The target was an archaeal winged helix-turn-helix transcriptional regulator.

Target sequence: MKNELLILKALADETRLKIVELLIEGEKCVCEIFPYIKRTQSTISLQLEVLKKAGILDSKKQGRKVYYFISNNKIYSILELLGIKTDKKNKNNGNNKDYKNKTYKK

Starting nanobody, numbered sequentially along the chain: QVQLQESGGGLVQPGGSLRLSCAASGSSFIPDFMGWYRQVPGKERELVATIDTDGITKFADSARGRFTISRGNAKNTVYLQMNNLKPEDTAVYYCWSFTFDYSQTETWGQGTQVTVSS

Modelled complex:
Amino acid sequence: MKNELLILKALADETRLKIVELLIEGEKCVCEIFPYIKRTQSTISLQLEVLKKAGILDSKKQGRKVYYFISNNKIYSILELLGIKTDKKNKNNGNNKDYKNKTYKK
Amino acid sequence: QVQLQESGGGLVQPGGSLRLSCAASGSSFIPDFMGWYRQVPGKERELVATIDTDGITKFADSARGRFTISRGNAKNTVYLQMNNLKPEDTAVYYCWSFTFDYSQTETWGQGTQVTVSS
């Protein structure tokens, strides 16, 4: 169960959890995350890399900036189950297929 | 359990150099990240530099170009080479490690004082 444990350990931090919440609405660079978190930009950058190594986020470089985004759909579900607001971007975009079309009966 | 032991701090004149070292023990796993934070009294700890198992480094803006970070042959040791030291580099420097393994994900050293003054 190493992937699930990695996710849980990475989310078990106040700063990292808040970063993930900010990314619910879409990708952001460190400069866009920094105003909402009382940590240095270098500290936030490190926390983003921890989240990326855990498979929660991915990143892409555009010019001089690196943008981070949630790359694992399970994250939206986890946040919702924990009671963290996800109503903006966690609408699944019609990804309700895992729960309604149960094709095998036996 | 991972334990971190720092060494190499001390007093140095402006423009001088110091090399900090930190060894991780008590675990058979190589930490996913190792690095250094520093703290000035009355302020929060701030990142100085980190290095991961792939050799990818991160530096604070204040350290970039003057400091280098490397991992030792055993990968459980990290070194911070600090060149062209300035009085504003005076702080307690803490070794830091992060691993996704077992029950202890983040570990801090006890800190080593670096003082840069004439």

Every structure and every effect on binding described here was computed rather than measured.

The first variant carried F33H in the binder's CDR1. The starting design, which served as the reference, had no reliable placement on the target, so F33 had no assignable contacts. The variant was predicted to be a weaker binder. It could not be placed reliably either, leaving no structural explanation, and was dropped.

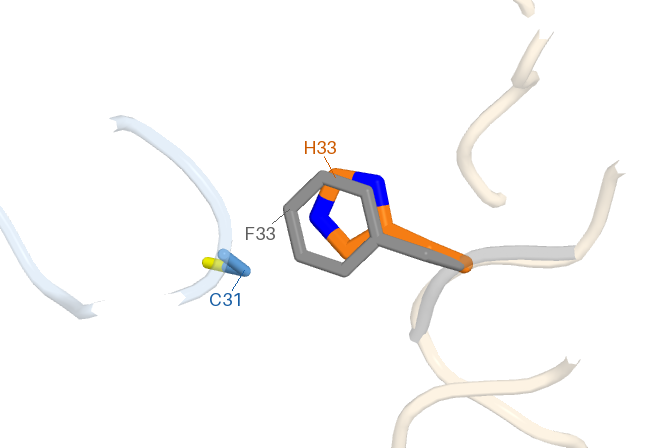
F33H near target C31, with the old binder laid onto the new pose, the old side chain gray, the new one orange and target residues blue. Dashes in these pictures mark polar contacts in a single prediction; the discussion ignores those that don't recur across predictions.

The next variant combined D52Y in CDR2 with W96M in CDR3, neither old residue having known partners. Under these substitutions, predicted binding was worse. The binding mode remained undefined, and the effects of losing a charge and losing a large ring could not be separated. The starting design stayed the reference.

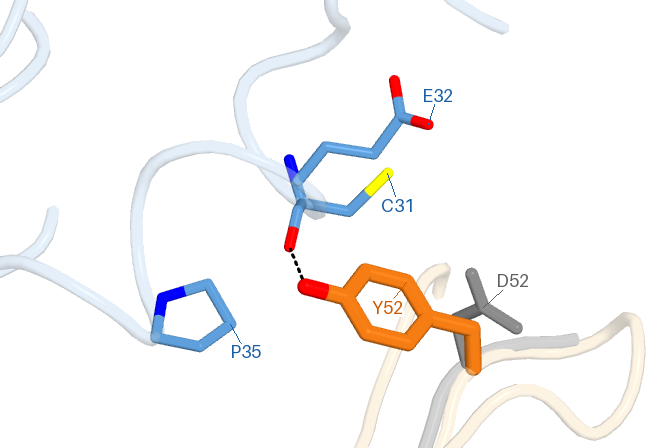
D52Y with target C31, E32 and P35, the old binder laid onto the new pose.

Y102G and T105A shortened two CDR3 side chains, again with no established contacts. When they were introduced, predicted binding improved greatly. A defined complex appeared, in which the backbone of G102 hydrogen-bonded to target K9 and A105 rested against the same lysine. Removing bulk may have let the loop approach more closely, though neither substitution could be credited alone. Both were carried forward.

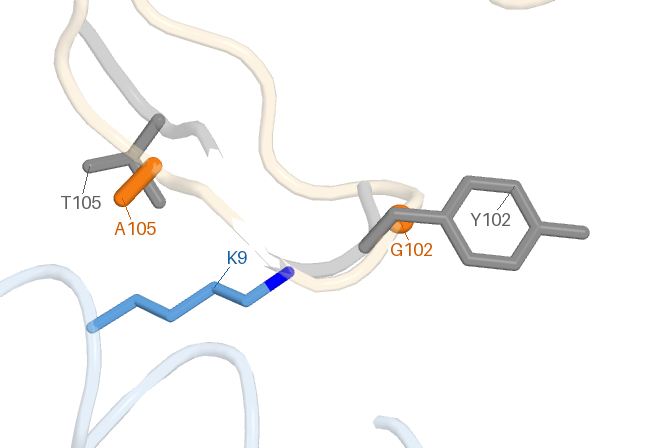
Y102G and T105A beside target K9.

T53K replaced a CDR2 threonine that only grazed target K53, which happens to share its number. For this variant, predicted affinity rose relative to the reference. The binder's new lysine made no lasting contact with the target, so the contacts did not explain the gain. T53K was kept.

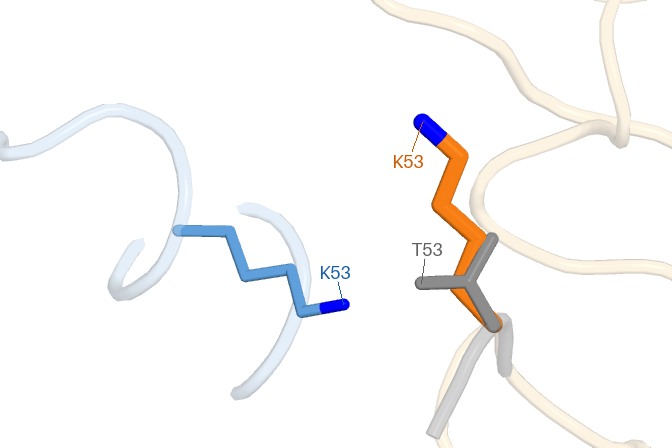
Binder substitution T53K and the target's K53.

F100V and E106W came together in CDR3. Binder F100 had lain against target L6, K53 and A54, with a backbone hydrogen bond to K9, while E106 formed a salt bridge with target R16 close to the like-charged D13. With both applied, computed binding went down sharply. The complex was no longer well defined. Tryptophan could not replace the salt bridge, a plausible cause, but the simultaneous change at 100 prevented a firm assignment. The pair was discarded.

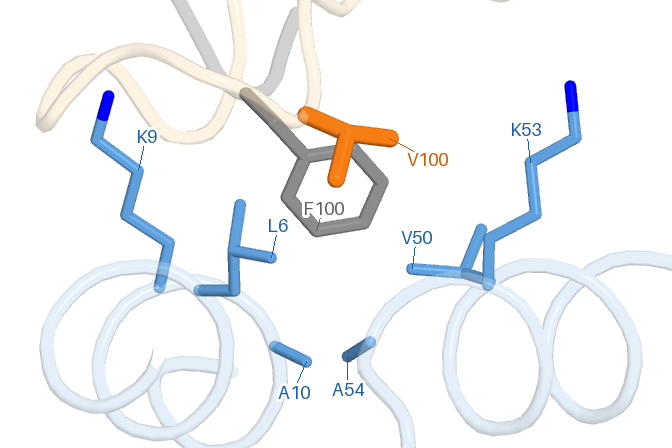
F100V, laid onto the earlier design's pose, with target L6, K9, A10, V50, K53 and A54.

F100D and E106A altered the same two residues, the ring beside target L6 and the partner of target R16. The calculations indicated that they strongly disfavored complex formation. Again no dependable placement emerged. Aspartate would put a charge on a largely nonpolar patch, and alanine would leave R16 without its partner, so either could have contributed. The reference was unchanged.

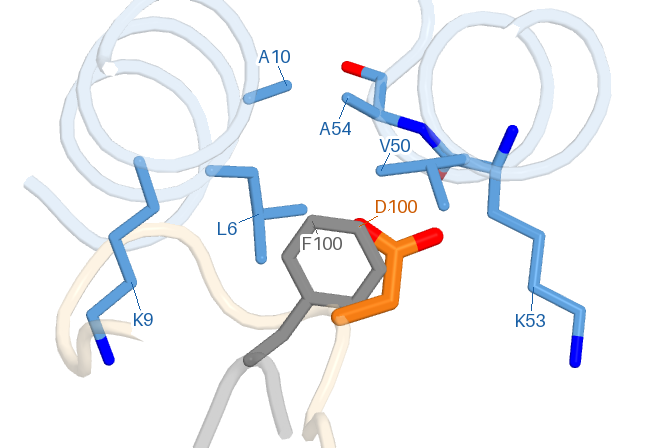
F100D, laid onto the earlier design's pose, among target L6, K9, A10, V50, K53 and A54.

F100W changed only the ring that met target L6, K53 and A54. This variant was predicted to be a much weaker binder than the reference. Its position on the target became uncertain even though E106 was retained. Tryptophan is still largely hydrophobic, so the likely problem was too much bulk for the site. It was not kept.

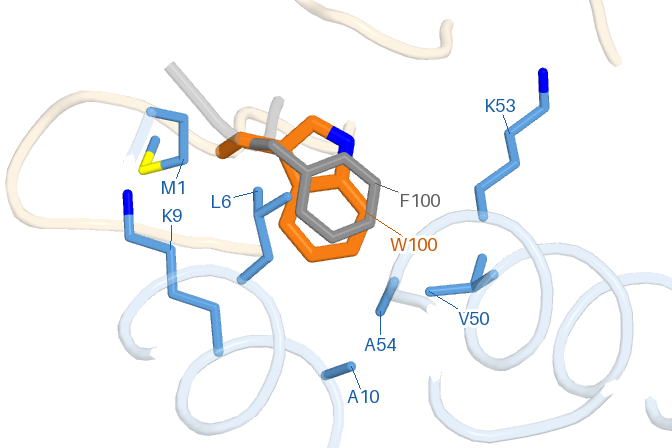
F100W with target M1, L6, K9, A10, V50, K53 and A54.

F33W made the same exchange in CDR1, where the phenylalanine sat against target L46, E49, V50 and K53. Under F33W, predicted binding was better. Tryptophan touched the same residues, and in this background its broader ring may have covered more of the leucine, the valine and the nonpolar stems of the charged side chains. The variant became the reference.

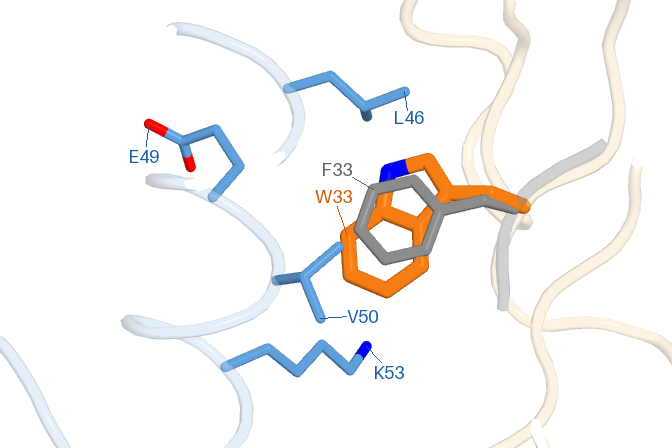
F33W against target L46, E49, V50 and K53.

P31F and T50S followed. P31 in CDR1 had no consistent partner, and T50 in CDR2 touched target L46. When the pair was introduced, modelled binding improved. F31 also stayed clear of the target and S50 still met L46, but binder D32 now leaned on target K53, and F100 added contacts with target K9 and A10. Replacing a rigid proline or trimming a methyl group may have let the loops settle differently. Both substitutions were retained.

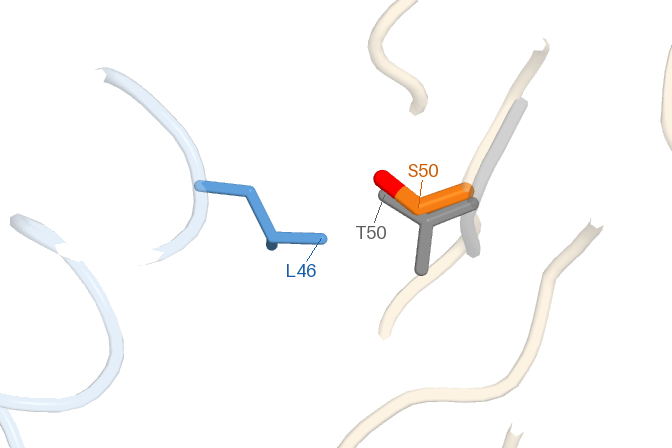
T50S next to target L46.

W33F and F100V then reduced two aromatic side chains. W33 had covered target L46, E49, V50 and K53, while F100 touched L6, K9, A10, K53 and A54 and hydrogen-bonded to K9 through its backbone. For this variant, predicted affinity rose. F33 kept the same partners, whereas V100 touched only L6 and K53. Elsewhere, binder W96 reached target V50, the E106 salt bridge to R16 re-formed, and S103 took over from G102 in bonding to K9. The smaller residues may have allowed a better overall fit, and both were carried forward. F100V had earlier appeared alongside E106W with the opposite result, a reminder to judge a substitution together with its companions.

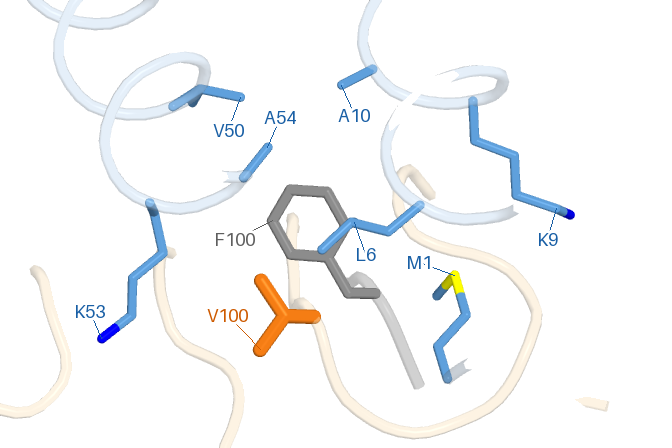
F100V with target M1, L6, K9, A10, V50, K53 and A54.

W96M was next applied alone, replacing a CDR3 ring that lay across target L46 and V50. Predicted binding went down steeply. The binder lost its defined placement, suggesting that a slender, flexible methionine could not stand in for a broad, rigid surface over these hydrophobic residues. W96 stayed.

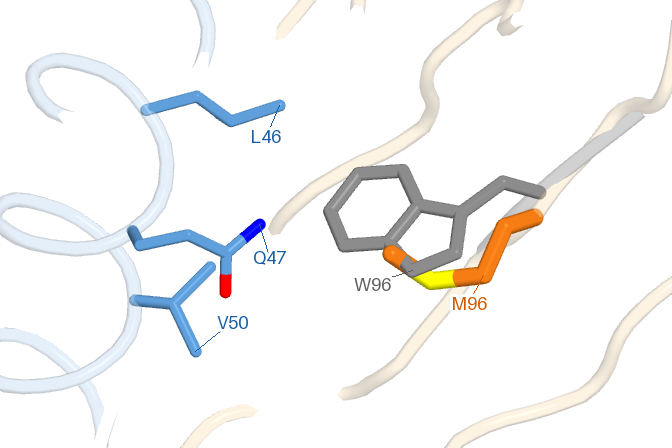
W96M, laid onto the earlier design's pose, with target L46, Q47 and V50.

E106K reversed the charge of the binder residue that paired with target R16 near D13. The calculations indicated that this strongly disfavored complex formation. No reliable binding mode remained. Lysine might have suited D13, but it would repel R16, and the arginine apparently mattered more. This agreed with the earlier variants that put tryptophan or alanine here, and E106 was retained.

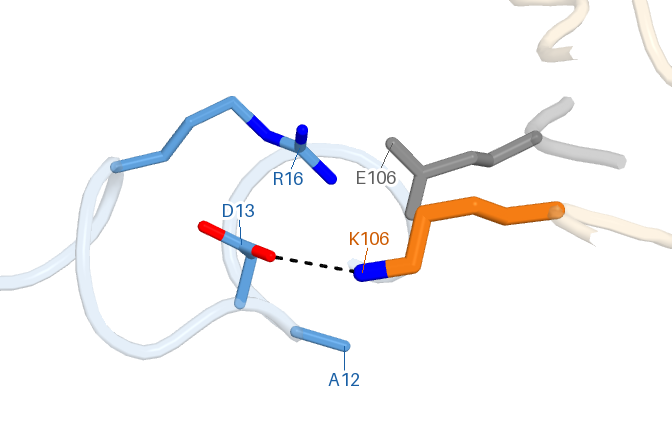
E106K near target A12, D13 and R16.

F98A removed a CDR3 ring that contacted target L6 and V50. As a variant of the reference, it was predicted to be a far weaker binder. Alanine made no persistent contact and probably left a gap where the phenylalanine had bridged two nonpolar side chains. The substitution was rejected.

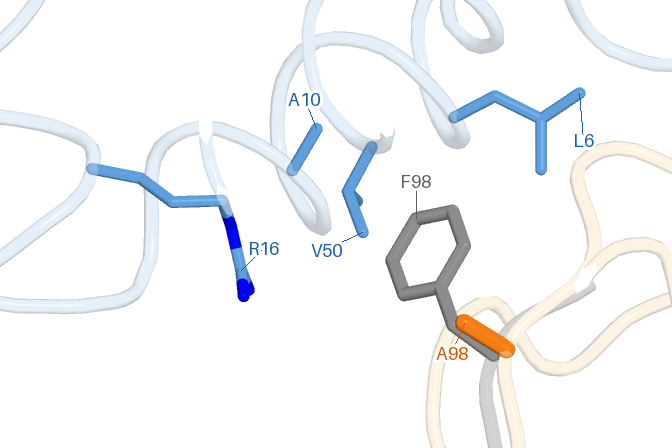
F98A with target L6, A10, R16 and V50.

D101W and G102T changed neighboring CDR3 residues that only brushed target M1. Under these substitutions, predicted binding was worse. W101 found no stable partner, T102 still just skimmed M1, and binder K53 came close to target K53. That repulsion, or the loss of glycine's backbone freedom, may have been the cost of bulk that added no useful contact. Neither was kept.

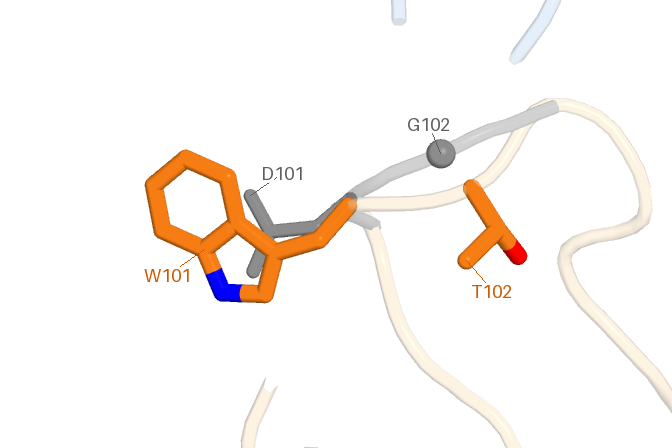
G102T and D101W, with no target residue near enough to be drawn.

S50F was paired with T99V. Binder S50 touched target L46, and T99 in CDR3 had only a glancing contact with target M1. When both were introduced, predicted binding weakened greatly. F50 still met L46 and V99 had no regular partner, but binder K58 lost its hydrogen bond to target S45 and its contacts with S45 and L46. The large ring may have crowded K58 aside, although T99V could not be excluded as a cause. The reference stood.

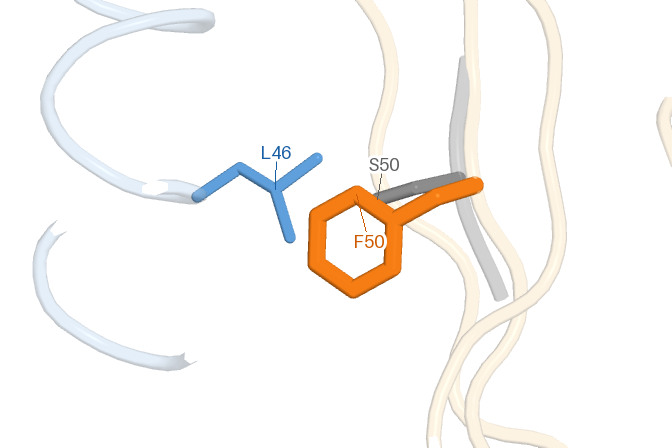
S50F beside target L46.

D32E and Q104Y came next. D32 in CDR1 lay against target K53 and formed a salt bridge with it, while Q104 in CDR3 lightly touched target M1 and K9. For this variant, predicted affinity fell. E32 preserved both interactions, and Y104 only grazed K9. With so little change, the contacts offered no clear explanation. The pair was set aside.

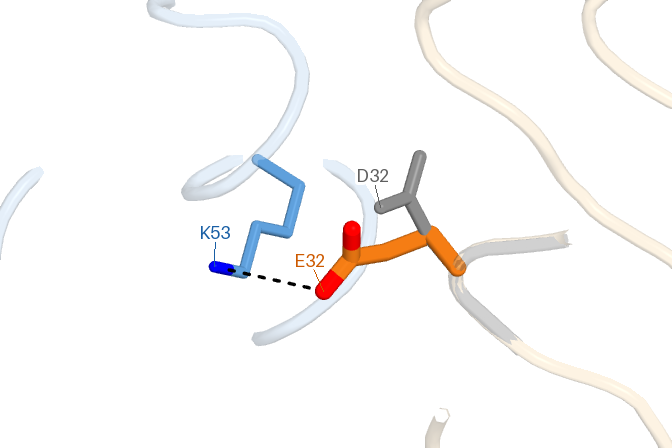
D32E with target K53.

S50T and K58N were both in CDR2. S50 rested on target L46, and K58 lay along S45 and L46, hydrogen-bonding to the serine. With both applied, computed binding went down sharply. The complex became poorly defined. Threonine at 50 had been compatible with a defined complex earlier, so suspicion fell mainly on asparagine, which may be too short to do the lysine's job. Both were dropped.

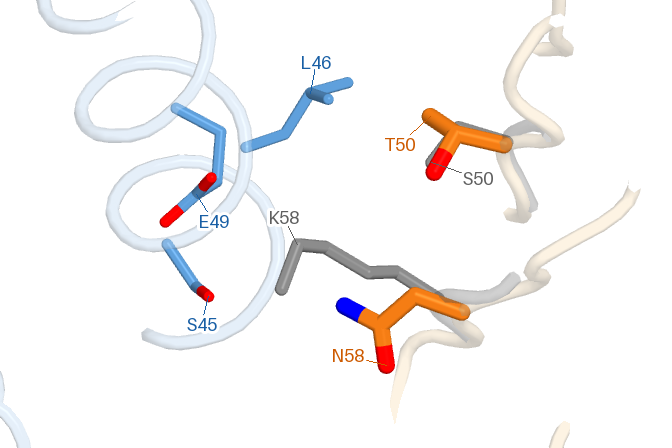
K58N and S50T, laid onto the earlier design's pose, with target S45, L46 and E49.

V100F restored the original ring in place of the valine touching target L6 and K53. The calculations indicated that it disfavored complex formation. F100 regained target A54 and its backbone bond to K9, G102 bonded to K9 again, and binder K58 reached target E49. However, D32 lost its contact and salt bridge with target K53, and W96 lost target V50. This single substitution showed that valine was preferred in this background, probably because it let other residues sit properly. V100 stayed.

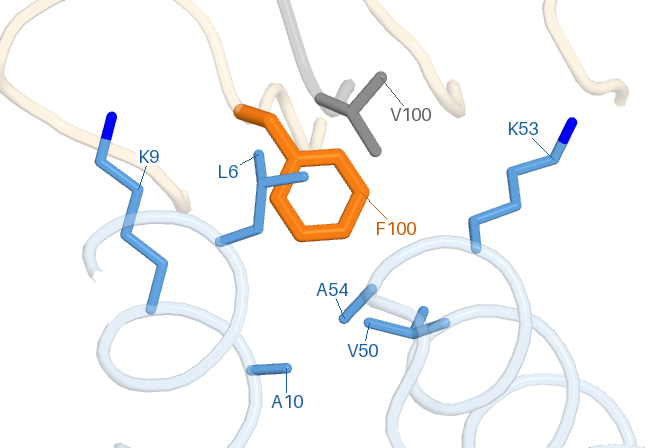
V100F among target L6, K9, A10, V50, K53 and A54.

S50Q and D101K replaced the serine on target L46 and the aspartate that skimmed target M1. This variant was predicted to be a much weaker binder. It could not be placed with confidence. Glutamine may have crowded the site beside L46, or the charge reversal may have been unfavorable near a lysine-rich surface. Neither was carried forward.

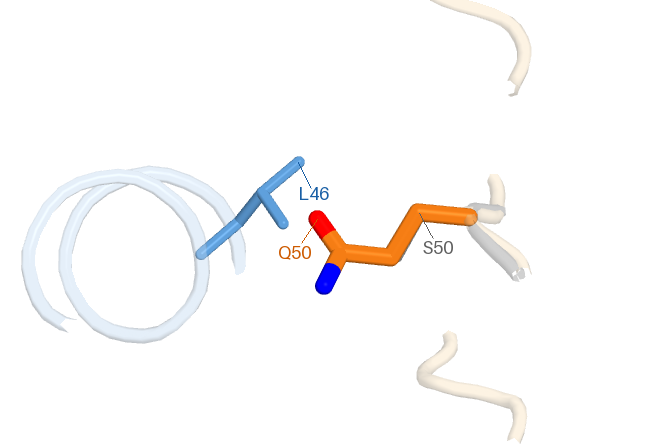
S50Q, laid onto the earlier design's pose, near target L46.

The best design overall was therefore the reference established by W33F and F100V. It differed from the start by P31F, T50S, T53K, F100V, Y102G and T105A, and was predicted to bind far better, with a well-defined interface.

Final sequence: QVQLQESGGGLVQPGGSLRLSCAASGSSFIFDFMGWYRQVPGKERELVASIDKDGITKFADSARGRFTISRGNAKNTVYLQMNNLKPEDTAVYYCWSFTVDGSQAETWGQGTQVTVSS

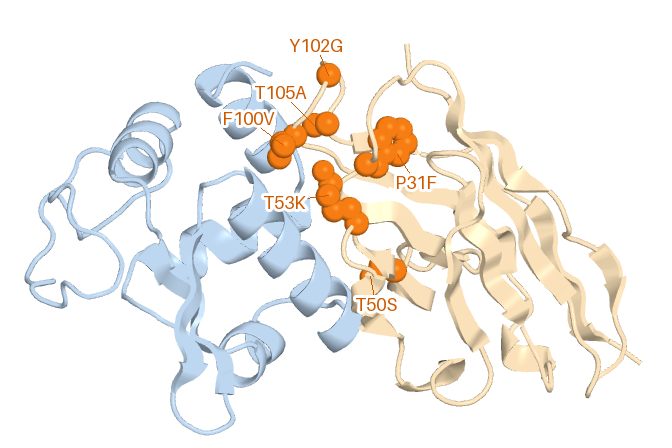
The whole final complex, with the target pale blue, the binder pale orange and side chains that differ from the start as orange spheres.

The predictions favored a binder that covered the target's hydrophobic L6, L46 and V50 with aromatic residues at 33, 96 and 98 and a compact valine at 100. Around this core, they favored acidic residues facing target R16 and K53, supplied by E106 and D32, and a long K58 reaching target S45. Small residues at 50, 102 and 105 accompanied the better designs, with A105 and the S103 backbone meeting target K9, though those positions were only changed in pairs. The framework also contributed, without being varied: binder Y37 hydrogen-bonded to target Q47, and binder residues 44 to 47 lay along target R39, T40, S42, T43 and L46, with a salt bridge from binder E46 to R39.

The changes to avoid, by these predictions, were stripping the rings from 96 or 98, putting tryptophan at 100, and removing the negative charge at 106. Variants that enlarged 50, shortened 58 or added bulk around 101 to 104 also fared worse, with less certain causes. Above all, the calculations favored side chains sized to let their neighbors keep their contacts.